The target is a BRCT domain-containing protein from Hirschia.

Target sequence: MTYTPDPWLILSKKSDLAADDISQMSSEDAWEAIAQLRDLTNENHDPAVRRLRMCFVGFSPELKEKLGDEAFALGFLVDNGLTKKLDFMVCGPTAPASKIRAAEKFGVEILMEFEFKEFQETGELPIRE

Starting nanobody, numbered sequentially along the chain: EVQLVESGGGLVQAGDSLRLSCTASGRTVSTRDIAWFRQAPGKEREFVSVIIRLRARTDYADSVRGRFSISADSAKNTVYLQMNSLKPEDTAVYYCAVAKRYSFNGTYEPEQYAHWGQGTQVTVSS

Backbone model:
Amino acid sequence: MTYTPDPWLILSKKSDLAADDISQMSSEDAWEAIAQLRDLTNENHDPAVRRLRMCFVGFSPELKEKLGDEAFALGFLVDNGLTKKLDFMVCGPTAPASKIRAAEKFGVEILMEFEFKEFQETGELPIRE
Amino acid sequence: EVQLVESGGGLVQAGDSLRLSCTASGRTVSTRDIAWFRQAPGKEREFVSVIIRLRARTDYADSVRGRFSISADSAKNTVYLQMNSLKPEDTAVYYCAVAKRYSFNGTYEPEQYAHWGQGTQVTVSS
């Protein structure tokens, strides 16, 4: 199952913008508003609170860059690959099993692409224990 | 299994300061939303403060804003609640807990939290 990110839904859940204003936005304007929301969040950011780190594994280079840009707009630090400091690894169709096992050993949260898309839509992600 | 242990409570005078600690297992402090709640006798558990990971910020109940400060030391896997200018109405058992979900807007209801610690008593006399 594949999902297309919905920036209008993201704004409705993460901003104070009125529903009528959001509904009138183009997709391009909605993504720009999300980027500016992240800038406002940075103004209110507590410097003692670290940002969560995410990487994308098993995607084409073009899709990896797009997903990374979307994650960056949501406030994540985007790493090029798996490290012990990583909080989330998002897996695409070609993610190697060895990377998945290494992420499990490091205690990194593993997400499938559709789970990342659902997070973008809802603003919430359950924690697997 | 996530486990949380509170400490640092005690009996103090109005106007005093006190620092509570919440020590967690694993990487919980560096990765999870962790909150302080409190419960006074005969009352329901109420929100005090939270670290919101997705927004990289902290938040507070209006009754403690400006007086309390939440912070974290990831190396010690510990969250602190610095309580300044304590008042008798701050008297309660203080609990820390971990949110069940990551949420962009934060989580403020006790039902959204799990792995509650045993609590630590704070008593503020006049």

All structures and binding effects described here come from computation, not experiment.

The first mutant, Tyr102Phe in the binder's CDR3, ranks about level with its parent, the best design so far. The change removes the ring's hydroxyl group, but neither version has a reliable placement on the target, so the tie says little about that group's value. The starting sequence remains the parent.

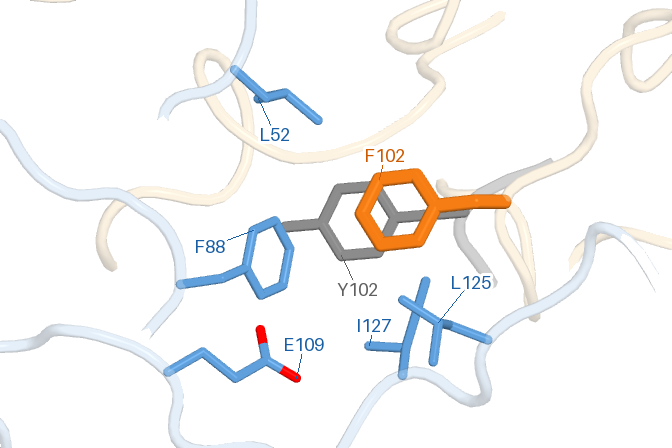
Tyr102Phe near target Phe88, Glu109 and Leu125, with the old side chain gray, the new one orange and target residues blue. Throughout, dashed lines are the polar contacts of just the one model drawn; the discussion ignores those that don't recur across predictions.

Leu54Ile, in CDR2, ranks lower than the parent and is dropped. Isoleucine is as large and as hydrophobic as leucine but branches closer to the backbone. Shape may therefore matter here, although both binding modes are too uncertain to show why.

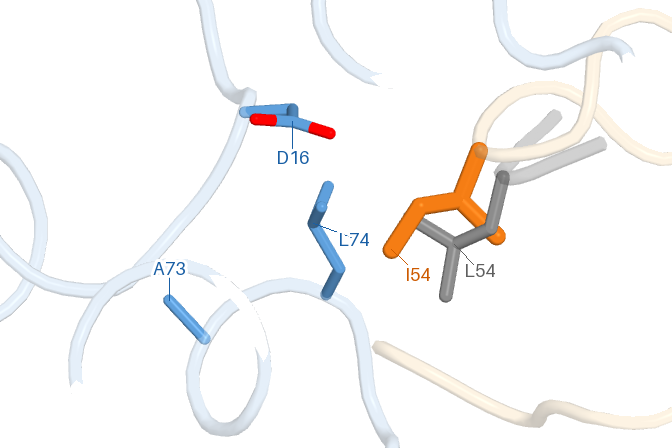
Leu54Ile near target Asp16, Ala73 and Leu74, with the old binder laid onto the new pose.

The double mutant Leu54Phe/Ala56Lys also ranks lower and is set aside. It brings an aromatic ring and a long, positively charged side chain into CDR2. With no dependable model of the complex, and the changes made together, neither can be singled out.

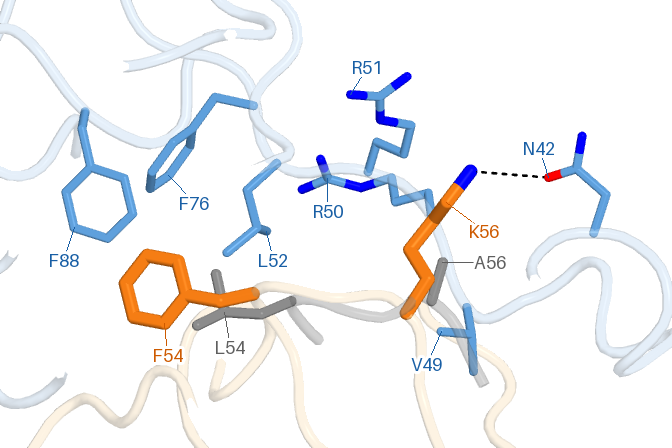
Leu54Phe/Ala56Lys with target Val49, Arg51, Leu52 and Phe76.

Thr58Ile/Phe104Leu ranks higher and becomes the parent. The nanobody now has a defined position on the target. In CDR2, Ile58 rests against target Val49, a hydrophobic partner well suited to it. In CDR3, Leu104 lies against target Arg38, Phe119 and Gly123, and its backbone forms a hydrogen bond with that of Gly123. Either change, or both, could account for the gain.

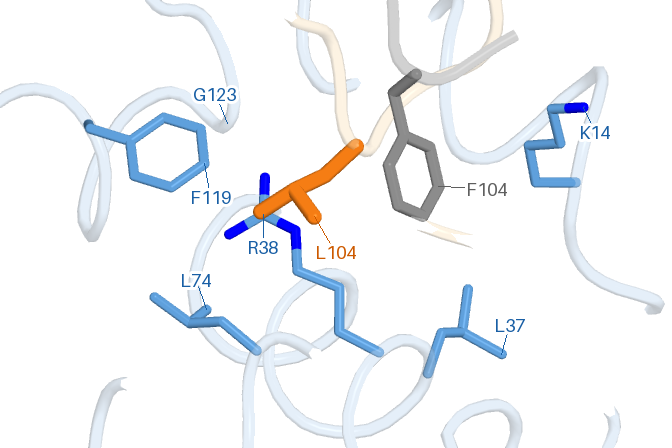
Phe104Leu with target Arg38, Leu74, Phe119 and Gly123.

With Arg101Tyr in CDR3, the design ranks higher again, and the change is kept. The arginine lay against target Leu125 and Pro126. Tyrosine preserves those contacts, reaches target Tyr3 and hydrogen-bonds to its backbone. A neutral ring probably suits this largely nonpolar surface better than a charged side chain does.

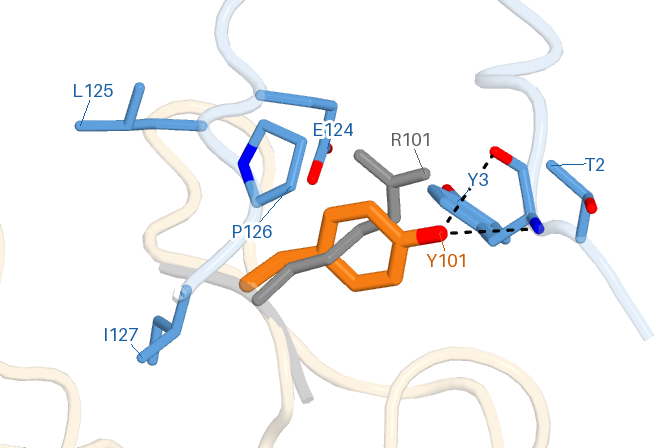
Arg101Tyr with target Tyr3, Leu125 and Pro126.

Leu54Asp ranks far lower, so leucine stays. In the parent, Leu54 nestles against target Phe76 and Phe119, whereas the mutant cannot be placed with confidence. Burying a carboxylate beside these rings would cost it its water without supplying a polar partner. Together with the isoleucine result, this suggests that the site favors both leucine's nonpolar character and its shape.

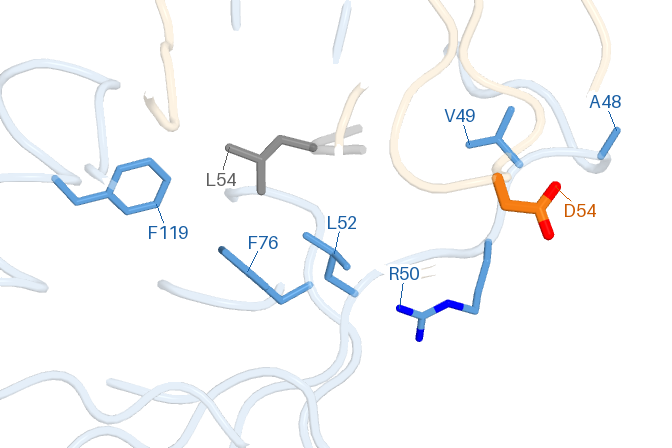
Leu54Asp laid onto the parent's pose, with target Leu52, Phe76 and Phe119.

In CDR1, Thr31Leu ranks higher and gives a new parent. Threonine only grazed target Arg50, Leu52 and Asp87. Leucine settles against Leu52, Asp87 and Phe88, plausibly because its longer hydrocarbon side chain fills the space better.

The surrounding interface shifts too. Binder Tyr102 gains a hydrogen bond to target Glu109, binder Arg55 gains one to target Thr41, and binder Ala56 meets target Arg51. Meanwhile, binder Ser30, Ile51 and Arg53 give up contacts with target Arg50, Val49 and Leu52, respectively.

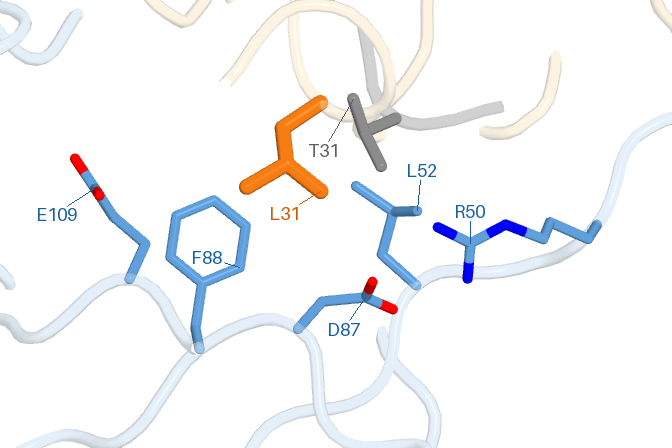
Thr31Leu with target Arg50, Leu52, Asp87 and Phe88.

The CDR3 mutant Ala99Trp ranks far below the parent and is discarded. Alanine only brushes target Ile127, and with tryptophan the binding mode becomes uncertain. A light contact need not mean spare room: the large indole ring may crowd the interface or disturb the loop itself.

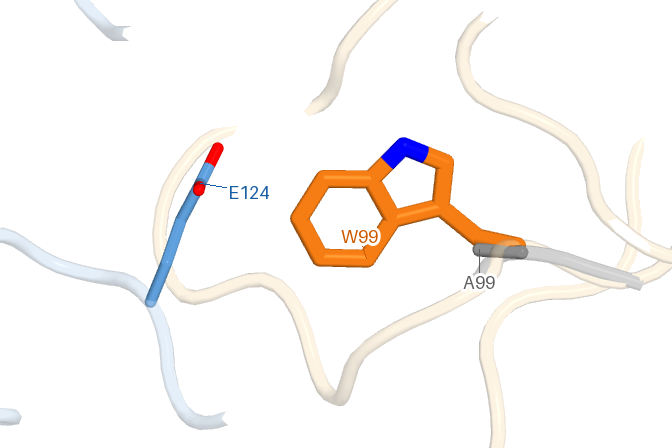
Ala99Trp laid onto the parent's pose, with target Glu124.

Arg32Phe, in CDR1, likewise ranks far lower and is not retained. The parent's arginine leans on target Ile127, which might seem a good partner for phenylalanine, yet the mutant has no well-defined position on the target. Arginine's flexibility or charge may be needed, though its contact does not reveal which.

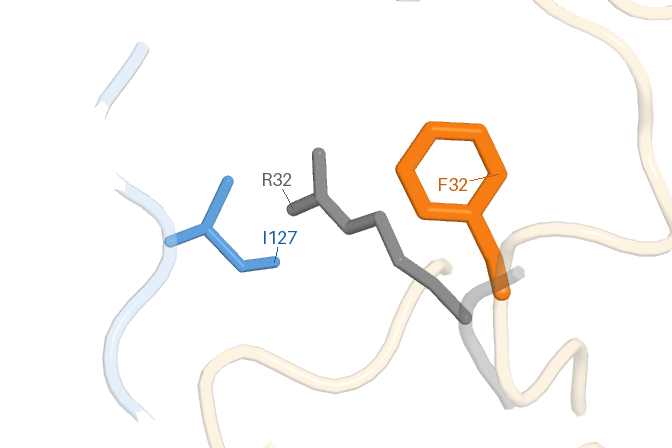
Arg32Phe laid onto the parent's pose, with target Ile127.

Ile51Arg in CDR2 ranks much lower, leaving the parent unchanged. Isoleucine skims target Val49, and arginine makes only glancing contact with Val49 and Asp46. The larger differences lie elsewhere. Binder Arg53 picks up contacts with target Val49, Arg50 and Leu52, while binder Leu31 loses target Leu52 and Phe88 and the Arg55 bond to target Thr41 disappears. Position 51 usually faces into the nanobody fold, so a charge here may displace the neighboring loops.

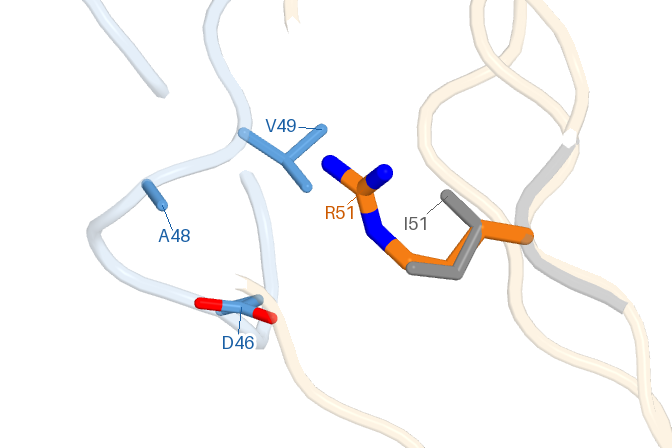
Ile51Arg near target Asp46, Ala48 and Val49, with the old binder laid onto the new pose.

Arg32Tyr ranks far lower and is rejected. As with phenylalanine, arginine's contact with target Ile127 gives way to an uncertain binding mode. Adding a hydroxyl does not rescue the ring, which suggests that polarity alone cannot stand in for a long, flexible, charged side chain.

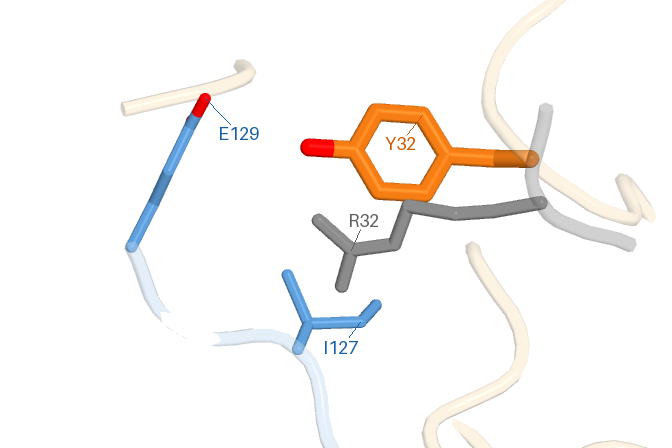
Arg32Tyr laid onto the parent's pose, with target Ile127 and Glu129.

Leu31Ala ranks lower, and Leu31 is kept. Alanine still touches target Leu52 but no longer reaches Asp87 or Phe88. Binder Arg55 also loses its hydrogen bond to the backbone of target Leu74. New bonds from binder Ser30, Arg57 and Lys100 to target Arg50, Asn44 and Ile127, respectively, evidently do not compensate. Leucine has now outranked both threonine and alanine, consistent with a need for hydrophobic reach.

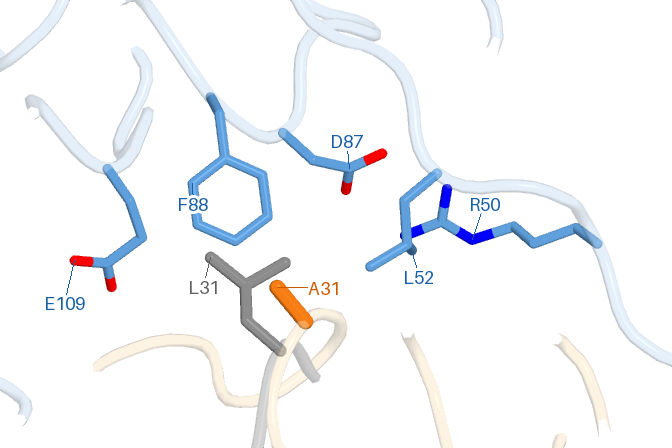
Leu31Ala with target Leu52, Asp87 and Phe88.

The CDR1 mutant Ile34Met ranks higher and takes over as the parent. Neither residue makes steady contact with the target, and the hydrogen bond from binder Arg55 to target Thr41 is lost, so the contacts do not explain the gain. Methionine may fit the nanobody's interior better and help support the loop.

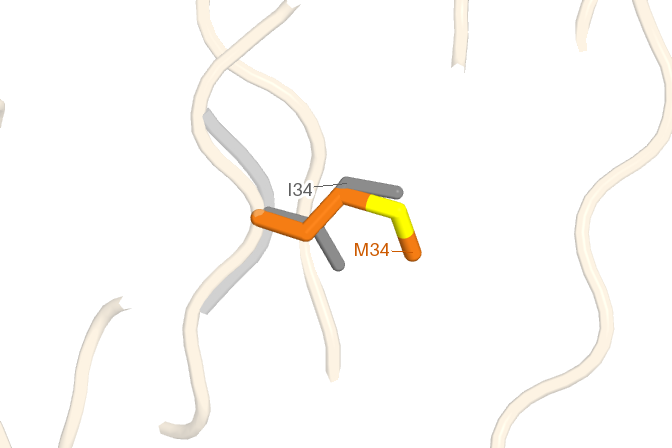
Ile34Met, with no target residue close enough to be drawn.

Arg53Tyr, in CDR2, ranks far lower and is not carried forward. Arginine lightly touches target Arg50 and Leu52, while tyrosine sits more firmly against Val49 and Leu52. Binder Arg32 also gains a salt bridge to target Glu129, and binder Lys100 and Ser103 hydrogen-bond to target Ile127 and Glu124.

However, binder Leu31 loses target Leu52, binder Ile58 loses target Asp46, and the Arg55 bond to the target's Leu74 backbone breaks. The ring appears to make its own contacts at the expense of more valuable ones.

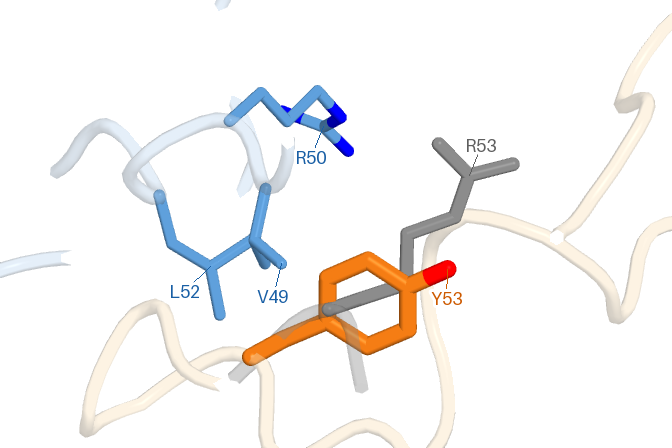
Arg53Tyr with target Val49, Arg50 and Leu52.

Arg55Lys/Leu104Ile ranks below the parent, which stands. In CDR2, lysine reproduces arginine's contact with target Leu74 and the hydrogen bond to its backbone. In CDR3, isoleucine retains target Phe119 and the backbone pairing with Gly123, but loses the contact that the parent's Leu104 makes with Leu74. That loss is a plausible cause, although the two changes cannot be separated.

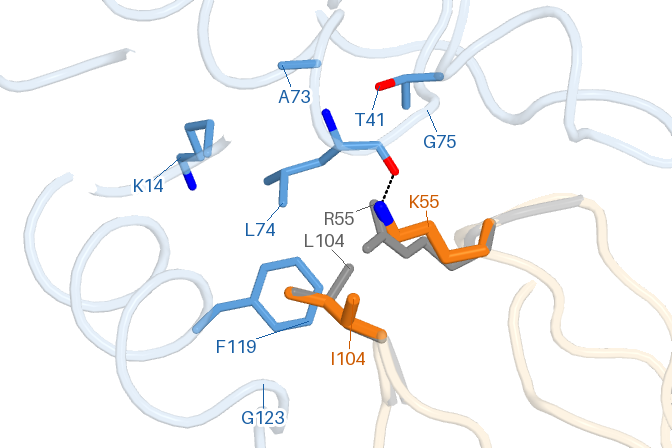
Arg55Lys/Leu104Ile with target Leu74, Phe119 and Gly123.

The best design is Thr31Leu/Ile34Met/Thr58Ile/Arg101Tyr/Phe104Leu. It ranks far higher than the starting nanobody, and its predicted interface is moderately confident.

Final sequence: EVQLVESGGGLVQAGDSLRLSCTASGRTVSLRDMAWFRQAPGKEREFVSVIIRLRARIDYADSVRGRFSISADSAKNTVYLQMNSLKPEDTAVYYCAVAKYYSLNGTYEPEQYAHWGQGTQVTVSS

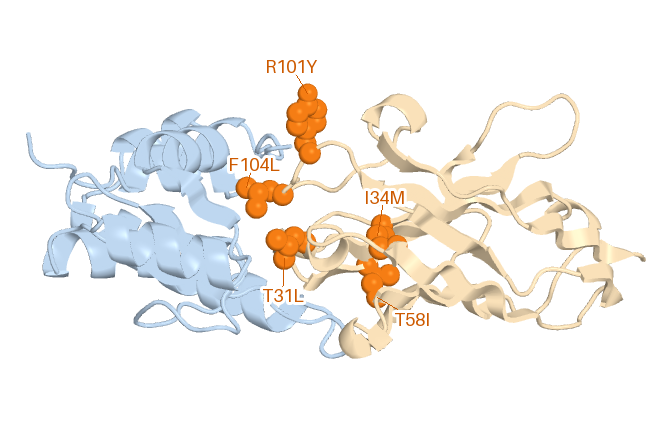
The whole final complex, with the target pale blue, the binder pale orange and side chains that differ from the start shown as orange spheres.

Against this target, the predictions favor well-fitted hydrophobic side chains supported by hydrogen bonds to the target's backbone. In CDR1, leucine at position 31 reaches target Leu52, Asp87 and Phe88, and arginine at 32 lies along target Ile127. Methionine is preferred to isoleucine at 34, away from the interface. In CDR2, leucine at 54 fits against target Phe76 and Phe119, and Arg55 hydrogen-bonds to the backbone of target Leu74. Binder Ala56 pairs backbones with target Asp46, while Ile58 covers target Asp46 and Val49.

In CDR3, tyrosine at 101 suits target Leu125 and Pro126. Binder Tyr102 lies among target Phe88, Leu125 and Ile127, hydrogen-bonding to Glu109 and the Leu125 backbone, though its hydroxyl was tested only before a defined binding mode emerged. Binder Leu104 meets target Leu74 and Phe119 and pairs with the Gly123 backbone. The preferences at 55, 56, 58 and 104 are less certain because those positions changed only in pairs.

The predictions argue against small residues at 31, aspartate or isoleucine at 54, arginine at 51, and aromatic rings at 32, 53 and 99. Above all, they favor keeping the established contacts of Leu31, Leu54 and Arg55 with the target's Leu52, Phe88, Phe76, Phe119 and Leu74 over trading them for new contacts elsewhere.